# Antibody side chains against sorbitol-6-phosphate 2-dehydrogenase

The target was sorbitol-6-phosphate 2-dehydrogenase from Enterobacteriaceae.

Target sequence: MDQATKWLDLSGKVVIVTGGSMGLGEKMVENLHANGATVVYADLSPNQTFSQCDDITFIKCDVTDKKKLKT

Starting antibody Fv, with VH and VL each numbered sequentially: VH: EVKLVESGGGLVQPGGSRKLSCAASGFDFSSFNMAWVRQAPGKGPEWVAFIWYDGEQKYYADTVTGRFTISRENAKNTLYLEMSSLRSEDTAMYYCARTRLIRGFRVRVDYWGQGTSVTVSS VL: DVVMTQTPLSLPVSLGDQASISCRSSQSLSSSSLRNYLHWYLQKPGQSPKLLIYKNSKRASGVPDRFSGSGSGTDFTLKISRVEAEDLGVYFCSQSYYSPYTFGGGTKLEIK

A model of the two together, with the target as the first chain:
């Protein structure tokens, strides 16, 4: 992690992940955080394993309505 | 409230074995990485072993590798340390420790148990 | 291994004094992100350690604001603005950046 290259170094960045509690979104949150990002993830309910992590913050959001409106 | 209660310590002869247990309550045990940290009398603490929340990754101090095994039973909210081939330098207070993940595999201890004493003496 | 050297080993104080405890790492924690891996613990007499300060300067839950942490590079300081009886015990610094993670040997805060 401390050996992240410039291409993968996200220190000082804040990244928002929708649908971040499970599946692909969960893996994105994990990878972004491991590479230095502060992650804000939005979902209907939190992923409890992220409660042990610094710099990962849950926002409750109905991502289903947003997806419907955008499509 | 977070509680971590260790048991299984005591007096043991060199070359002997012990299994320590830690009963966890007051938090979602299966969501937290856990550790054993020991403190010899009059000295600073020393990390002994670390286990990932799902039990899939384990790490050991060089001083205990091959002799100690960390494990967990998430269904029982219990952390374990199996110790074998014990030496006098293993004499310490052994603490069950809950950790917080800073980034990657880097953590800090955020709660310590009361400890269980292991004394290795002939 | 990274050695965390604490000074003094013993710090006798009168209640109400300001106290200052030093921790020096044998390898630098020089970047601002590396200070996130410097922590302080207090072990009161007869008790297990408790987290006091994390990420160099952040107080753990329930820790009074008379405690403050600062420093960078190799030199880190814990300050207590007005020592109270409940503050007595052994203070440990800790680094969790370089493997293996290490603690200092402790500084005992005691009444003179």
């Amino acid at each position: 992690m401390d050996q992240a290259t410039k291409w993968l170094d996200l220190s000082g960045k804040v990244v928002i992940v929708t649908g971040g509690s499970m599946g692909l979104g969960e893996k994105m949150v994990e990878n972004l955080h491991a590479n230095g990002a502060t992650v804000v993830y939005a979902d209907l309910s939190p992923n409890q394993t992220f409660s042990q992590c610094d710099d990962i913050t849950f926002i409750k959001c109905d991502v289903t309505d947003k997806k419907k409106l955008k499509t | 409230e977070v509680k971590l209660v260790e048991s299984g310590g005591g007096l043991v002869q060199p070359g002997g074995s012990r299994k320590l247990s830690c009963a966890a309550s007051g938090f979602d045990f299966s969501s937290f990485n856990m550790a054993w940290v020991r403190q010899a009398p009059g000295k600073g603490p020393e990390w002994v072993a670390f286990i990932w929340y799902d039990g899939e990754q384990k790490y050991y101090a060089d001083t205990v590798t091959g002799r100690f095994t960390i494990s967990r039973e998430n269904a029982k909210n219990t952390l374990y340390l199996e110790m074998s081939s014990l030496r006098s330098e293993d004499t310490a207070m052994y603490y069950c420790a809950r950790t917080r993940l800073i980034r990657g595999f880097r953590v800090r201890v955020d709660y310590w148990g009361q400890g269980t004493s292991v004394t290795v003496s002939s | 291994d990274v050695v965390m050297t604490q000074t003094p080993l013993s710090l006798p104080v009168s209640l109400g004094d300001q106290a200052s405890i030093s921790c020096r790492s044998s390898q630098s924690l020089s970047s601002s992100s590396l200070r996130n891996y410097l922590h302080w613990y207090l072990q009161k007499p007869g008790q297990s350690p408790k987290l006091l300060i994390y990420k160099n300067s952040k107080r753990a839950s329930g820790v009074p604001d008379r405690f403050s942490g600062s420093g960078s590079g190799t030199d880190f300081t814990l300050k207590i603005s007005r020592v109270e009886a409940e503050d007595l015990g052994v203070y440990f610094c800790s680094q969790s950046y370089y493997s293996p993670y290490t603690f200092g040997g402790g500084t005992k805060l005691e009444i003179k």

Every structure here, and every rise, fall or lack of change in binding, is a computational estimate rather than a measurement.

## VL loops and the contacts around target Gln52

The first design put leucine in place of VL Ser99, in CDR3, and computed binding went up. Neither side chain made steady contact with the target, so the contacts did not explain the gain. The substitution was kept, giving the best design so far.

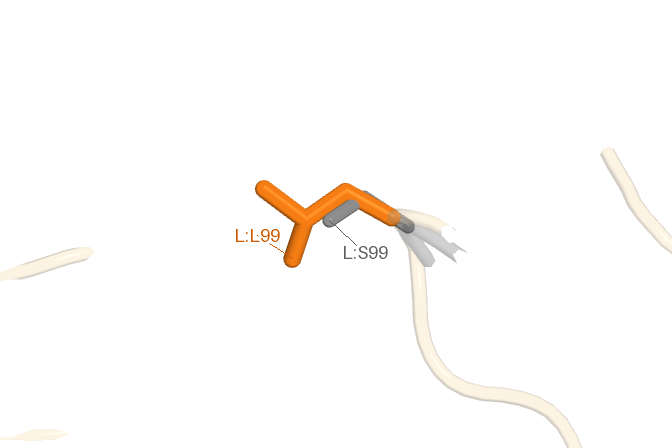
Leucine in place of VL Ser99, with no target residue near enough to draw; close-ups show old side chains in gray, new ones in orange and target residues in blue. Throughout, dashed lines are the polar contacts of just the one model drawn; the text counts only contacts that most of the models share.

With leucine in place of VH Phe32, in CDR1, computed binding fell sharply. Phenylalanine had packed against target Gln52, whereas the variant could not be placed on the target with confidence. Leucine is also hydrophobic, so the loss suggested a need for the broad, flat surface of an aromatic ring. Phe32 stayed.

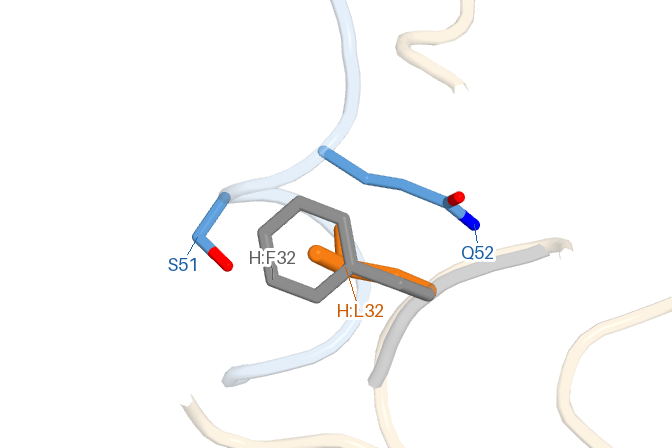
Leucine in place of VH Phe32, overlaid on the earlier pose beside target Ser51 and Gln52.

Arginine in place of VH Ser31, together with phenylalanine in place of VH Leu101, sent computed binding far down. Ser31 had rested against target Gln48 and hydrogen-bonded through its backbone to Gln52. Leu101, in CDR3, had paired its backbone with those of target Gln52 and Asp54 while packing on Gln52 and Cys53. No reliable pose emerged, perhaps because one or both larger side chains crowded these close contacts. Both were discarded.

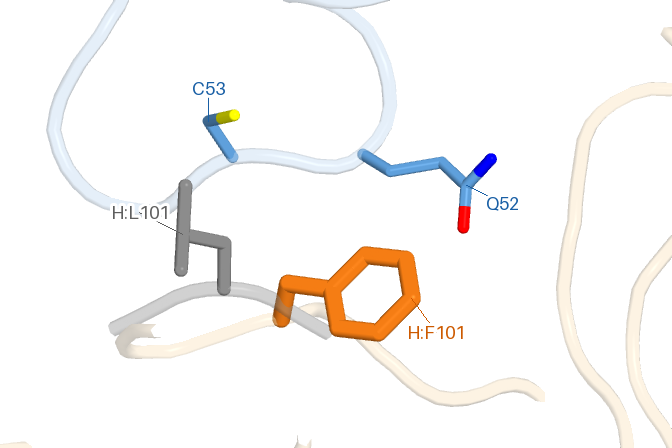
Phenylalanine in place of VH Leu101, near target Gln52 and Cys53.

Computed binding rose with isoleucine in place of both VH Leu101 and VL Arg35. Ile101 preserved leucine's backbone pairing and packing, and its branched side chain may have suited an extended backbone. VL position 35 had no steady target contact before or after. Elsewhere, VH Arg103 gained packing on target Asp55 and VL Ser32 a hydrogen bond to target Asp9, while VL Lys55 stopped packing on target Asp54. Neither substitution could be credited alone, and both were carried forward.

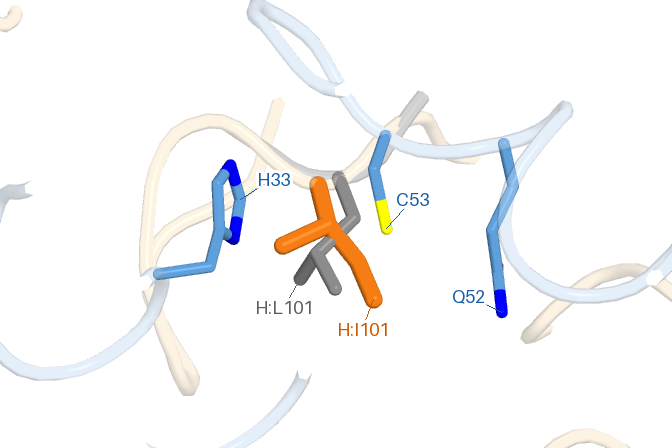
Isoleucine in place of VH Leu101, with target His33, Gln52 and Cys53.

## VH CDR3, its neighbours and the target's acidic loop

The next design had isoleucine in place of VH Val109 and glutamate in place of VL Tyr98, and computed binding held about level with the best design so far. Neither CDR3 position engaged the target steadily in either form, which may explain the tolerance, although VH Ser31 lost the packing it had by then made on target Thr49. The pair was not adopted.

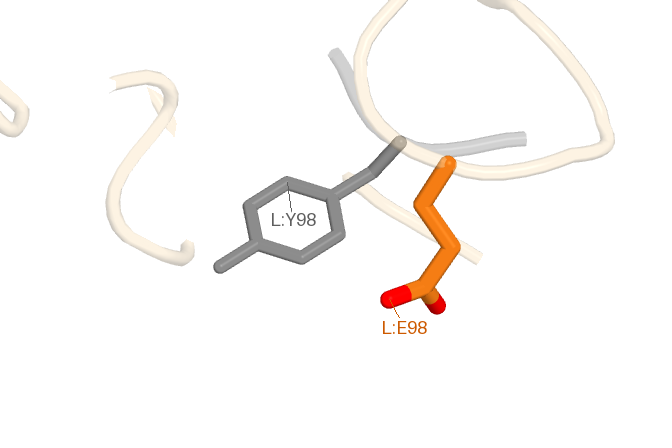
Glutamate in place of VL Tyr98, with no target residue close enough to show.

Serine in place of VH Tyr53 and threonine in place of VH Arg108 brought a large drop in computed binding. The CDR2 tyrosine had packed on target Thr49, which serine only grazed, and the short, neutral threonine gave up arginine's salt bridge to target Asp54. VH Ser31 also lost its packing on Thr49, and VH Arg100 its packing on target Gln52. A new hydrogen bond from VL Tyr54 to Asp54 evidently did not compensate, and the design was set aside.

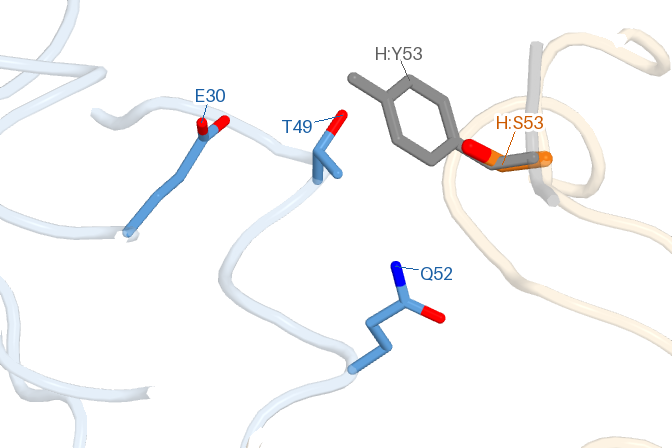
Serine in place of VH Tyr53, with target Glu30, Thr49 and Gln52.

Computed binding went down steeply with phenylalanine in place of VH Arg103 and leucine in place of VH Phe105. Arg103 had packed on target His33, Gly36 and Asp55, hydrogen-bonded to the backbone of Gly36 and Ala37, and formed a salt bridge with Asp55. Phe105 had merely brushed target Met1. The variant's position on the target was uncertain. Losing arginine's charge and hydrogen-bond donors seemed the likelier cause, though the pair did not isolate it. Neither change was kept.

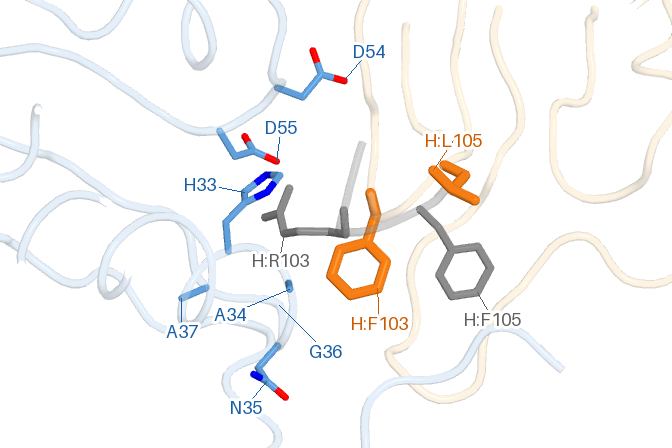
Phenylalanine in place of VH Arg103 and leucine in place of VH Phe105, with target His33 through Ala37, Asp54 and Asp55.

A design with serine in place of VH Arg100 and asparagine in place of VL Ser33 showed much lower computed binding and was dropped. Arg100 had hydrogen-bonded to the backbone of target Ser51 and Cys53, packed on Gln52 and formed a salt bridge with Asp54. VL Ser33, in CDR1, had lain against target Ser11. No dependable pose remained. Serine lacks arginine's reach and charge, a plausible cause, but the VL substitution may also have contributed.

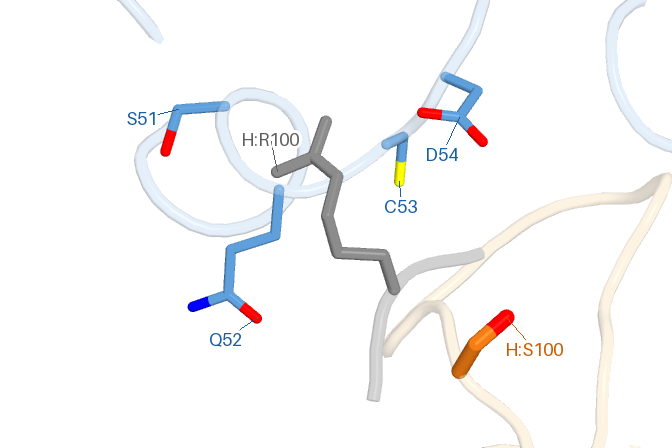
Serine in place of VH Arg100, beside target Ser51, Gln52, Cys53 and Asp54.

Tyrosine in place of VH Phe105 left computed binding essentially unchanged. The faint contact with target Met1 disappeared, and the added hydroxyl found no steady partner on the target. That contact probably contributed little, and phenylalanine was retained.

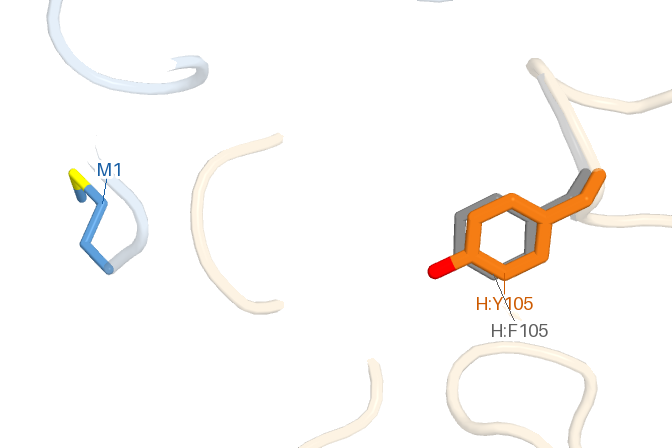
Tyrosine in place of VH Phe105, near target Met1.

With glutamate in place of VH Arg100 and histidine in place of VH Ile102, computed binding was far lower. Arg100's salt bridge to target Asp54 and Ile102's backbone hydrogen bond to target His33 gave way to a complex that could not be modelled with confidence. Glutamate would put negative charge beside Asp54 and could not donate hydrogen bonds to the target backbone. Histidine's share of the loss was unknown, and both were rejected.

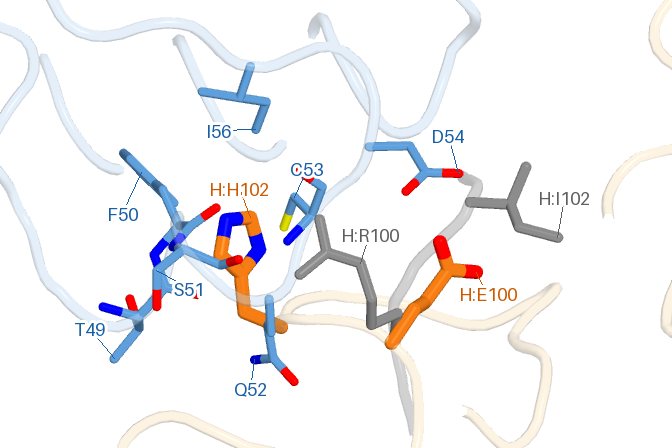
Glutamate in place of VH Arg100 and histidine in place of VH Ile102, overlaid on the earlier pose with target Thr49 through Asp54 and Ile56.

## Backbone contacts and the CDR1 loops

Proline in place of VH Ile102, paired with glutamine in place of VL Ser33, pushed computed binding down heavily. The original residues had supplied the backbone hydrogen bond to target His33 and the packing on target Ser11, respectively, and the variant had no trustworthy pose. Proline lacks a backbone NH and restricts loop shape, while glutamine needs more room than serine. Either might have been responsible, and neither was kept.

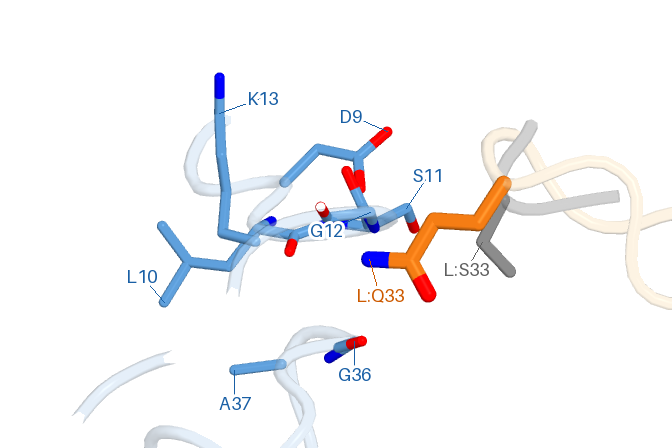
Glutamine in place of VL Ser33, overlaid on the earlier pose with target Asp9 through Lys13, Gly36 and Ala37.

Computed binding went down with glycine in place of VH Ser31 and glutamate in place of VH Gln57. Glycine preserved the backbone hydrogen bond to target Gln52 but, having no side chain, lost the packing on Thr49. VL Ser32 also lost its bond to target Asp9. Position 57, in CDR2, made no steady contact either way, although extra negative charge might be unfavorable near an acidic surface. The best design so far stood.

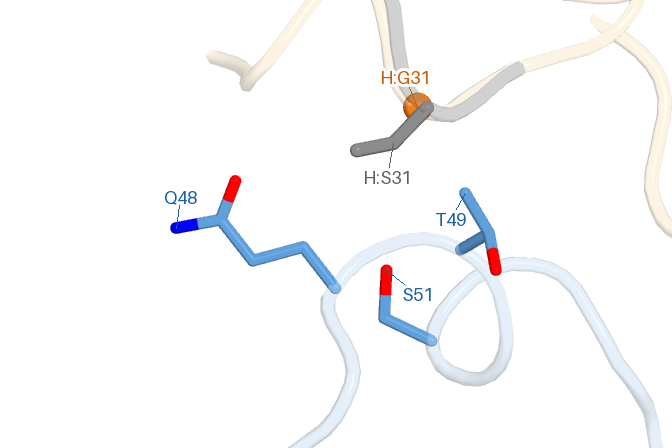
Glycine in place of VH Ser31, with target Gln48, Thr49 and Ser51.

Lysine in place of both VH Arg100 and VH Arg108 lowered computed binding greatly. Lys108 maintained the salt bridge to target Asp54. Lys100 still packed on target Gln52 but lost both the Asp54 salt bridge and the hydrogen bonds to the Ser51 and Cys53 backbone. This suggested that position 100 needed more than positive charge, since arginine's flat guanidinium group can reach several acceptors at once. Both arginines stayed.

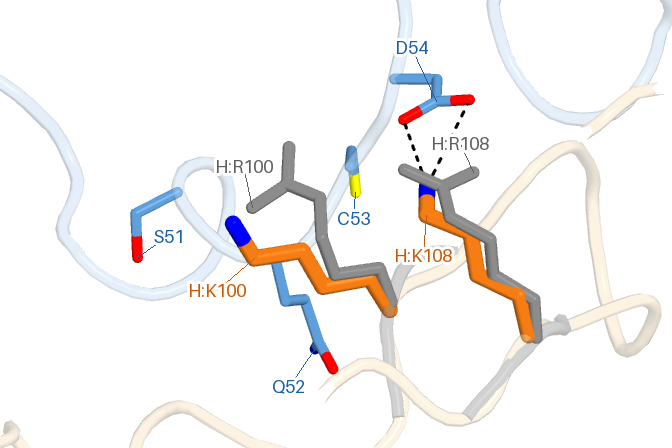
Lysine in place of VH Arg100 and VH Arg108, with target Ser51, Gln52, Cys53 and Asp54.

When asparagine stood in place of VH Ile101, computed binding declined. The backbone pairing with target Gln52 and Asp54 survived, as did packing on Cys53, but packing on Gln52 was lost, and VH Ser31 no longer packed on target Thr49. A nonpolar side chain apparently added something that backbone hydrogen bonds could not supply, so isoleucine remained.

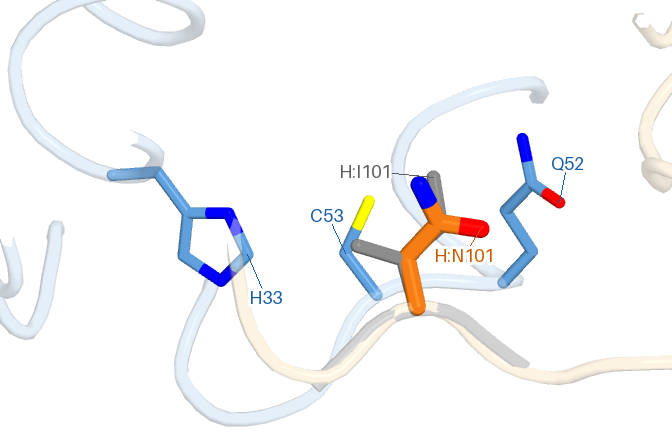
Asparagine in place of VH Ile101, beside target His33, Gln52 and Cys53.

## The VL edge and the VH contacts with target His33 and Gln52

Arginine in place of VL Tyr54, a framework residue, made little difference to computed binding. Tyrosine had scarcely reached target Asp54, whereas arginine formed a salt bridge with it, and VL Ser33 gained a backbone hydrogen bond to target Ser11. Asp54 already had VH Arg100, VH Arg108 and VL Lys55 as partners, so another positive charge may have had little to add. It was not adopted.

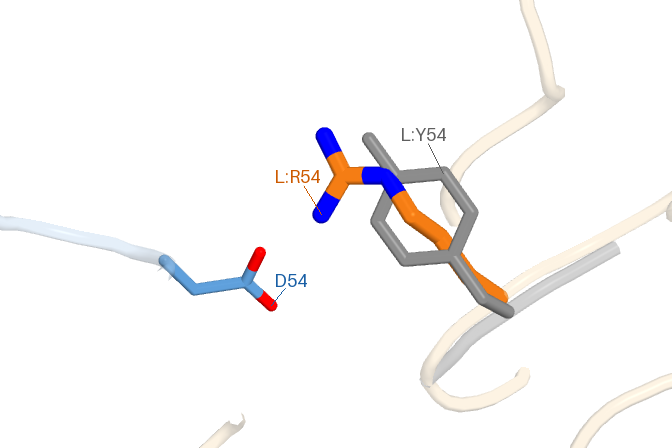
Arginine in place of VL Tyr54, next to target Asp54.

Alanine in place of VH Phe105 and threonine in place of VL Ser33 produced a steep fall in computed binding. Alanine lost the marginal contact with target Met1, and threonine exchanged packing on target Ser11 for a backbone hydrogen bond to it. Other contacts vanished too: VH Ser31 with target Thr49, VH Ile102 with target His33, and VL Ser32 with target Asp9. These scattered losses suggested a shifted fit, which either substitution could have caused. Both were discarded.

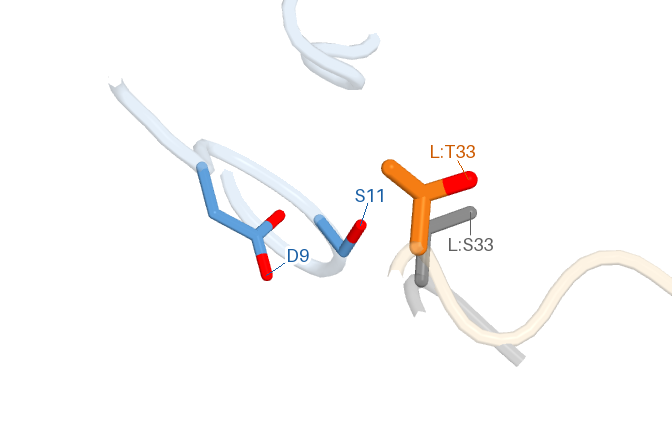
Threonine in place of VL Ser33, with the old binder overlaid on the new pose beside target Asp9 and Ser11.

Computed binding dropped a long way with alanine in place of VH Arg103. The salt bridge to target Asp55, the hydrogen bonds to the Gly36 and Ala37 backbone and the close packing gave way to light contact with His33 and Ala34. VL Lys55 regained packing on target Asp54, while VH Ser31 lost it on target Thr49. This lone substitution showed that the prediction depended on Arg103, probably for both its reach and its polar end. Arginine was retained.

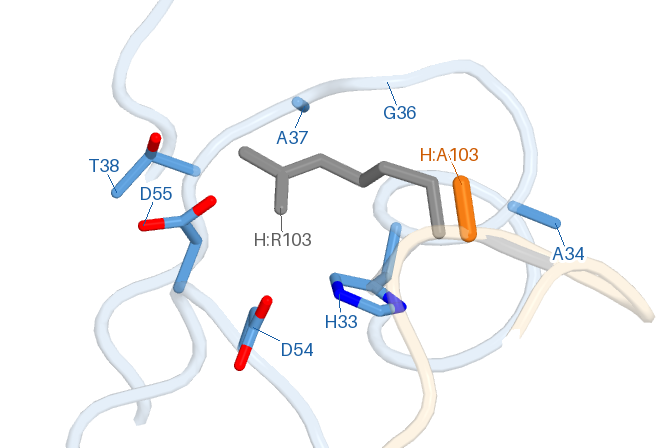
Alanine in place of VH Arg103, with target His33, Ala34, Gly36, Ala37, Thr38, Asp54 and Asp55.

With tryptophan in place of VH Phe32 and lysine in place of VH Trp52, computed binding went up. Phenylalanine had packed on target Gln52 alone, and the larger ring covered Ser51 as well. Position 52, in CDR2, had no steady target contact before or after. The wider aromatic contact fitted the earlier loss with leucine, but lysine's contribution could not be separated. Both were kept.

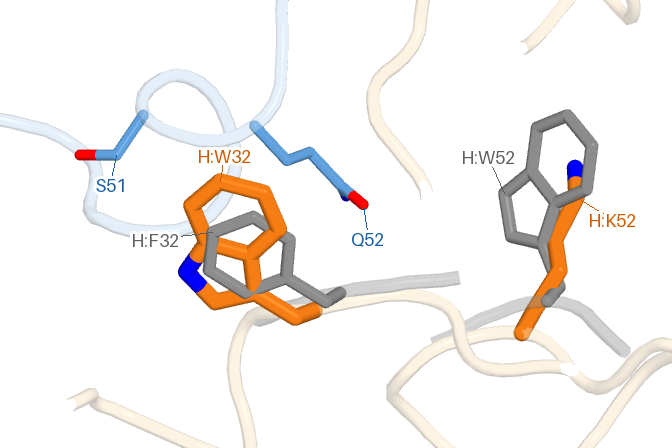
Tryptophan in place of VH Phe32 and lysine in place of VH Trp52, with target Ser51 and Gln52.

## The whole interface

That design was the best overall, with a confidently modelled interface and computed binding far above the start. It carried VH Trp32, Lys52 and Ile101, and VL Ile35 and Leu99.

Final sequence: VH: EVKLVESGGGLVQPGGSRKLSCAASGFDFSSWNMAWVRQAPGKGPEWVAFIKYDGEQKYYADTVTGRFTISRENAKNTLYLEMSSLRSEDTAMYYCARTRIIRGFRVRVDYWGQGTSVTVSS VL: DVVMTQTPLSLPVSLGDQASISCRSSQSLSSSSLINYLHWYLQKPGQSPKLLIYKNSKRASGVPDRFSGSGSGTDFTLKISRVEAEDLGVYFCSQSYYLPYTFGGGTKLEIK

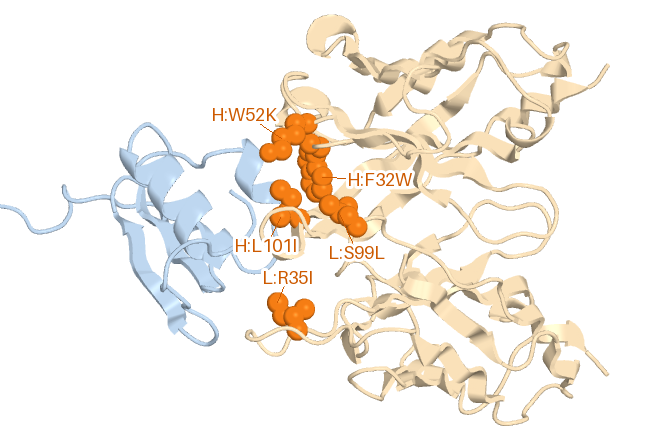
The final complex, with the target in pale blue, the binder in pale orange and side chains that differ from the start as orange spheres.

The predictions favored a binder built around the target's stretch from Ser51 to Asp55. They favored arginine at VH 100, for Asp54 and the nearby backbone, and at VH 103, for Asp55 and the His33 region, supported by positive side chains at VH 108 and VL 55. Target Gln52 was best served by an aromatic ring at VH 32, a medium-sized aliphatic residue at VH 101, and backbone hydrogen bonds from VH 31, 33 and 101. Keeping VH Ser31 and Tyr53 against target Thr49, VH Ile102 by target His33, and serine at VL 33 also appeared preferable, though these were changed only alongside other positions.

The predictions argued against replacing VH Arg100 or Arg103, even with lysine at 100, and against leucine at VH 32 or asparagine at VH 101. They gave no reward for adding another positive partner for target Asp54 from VL 54.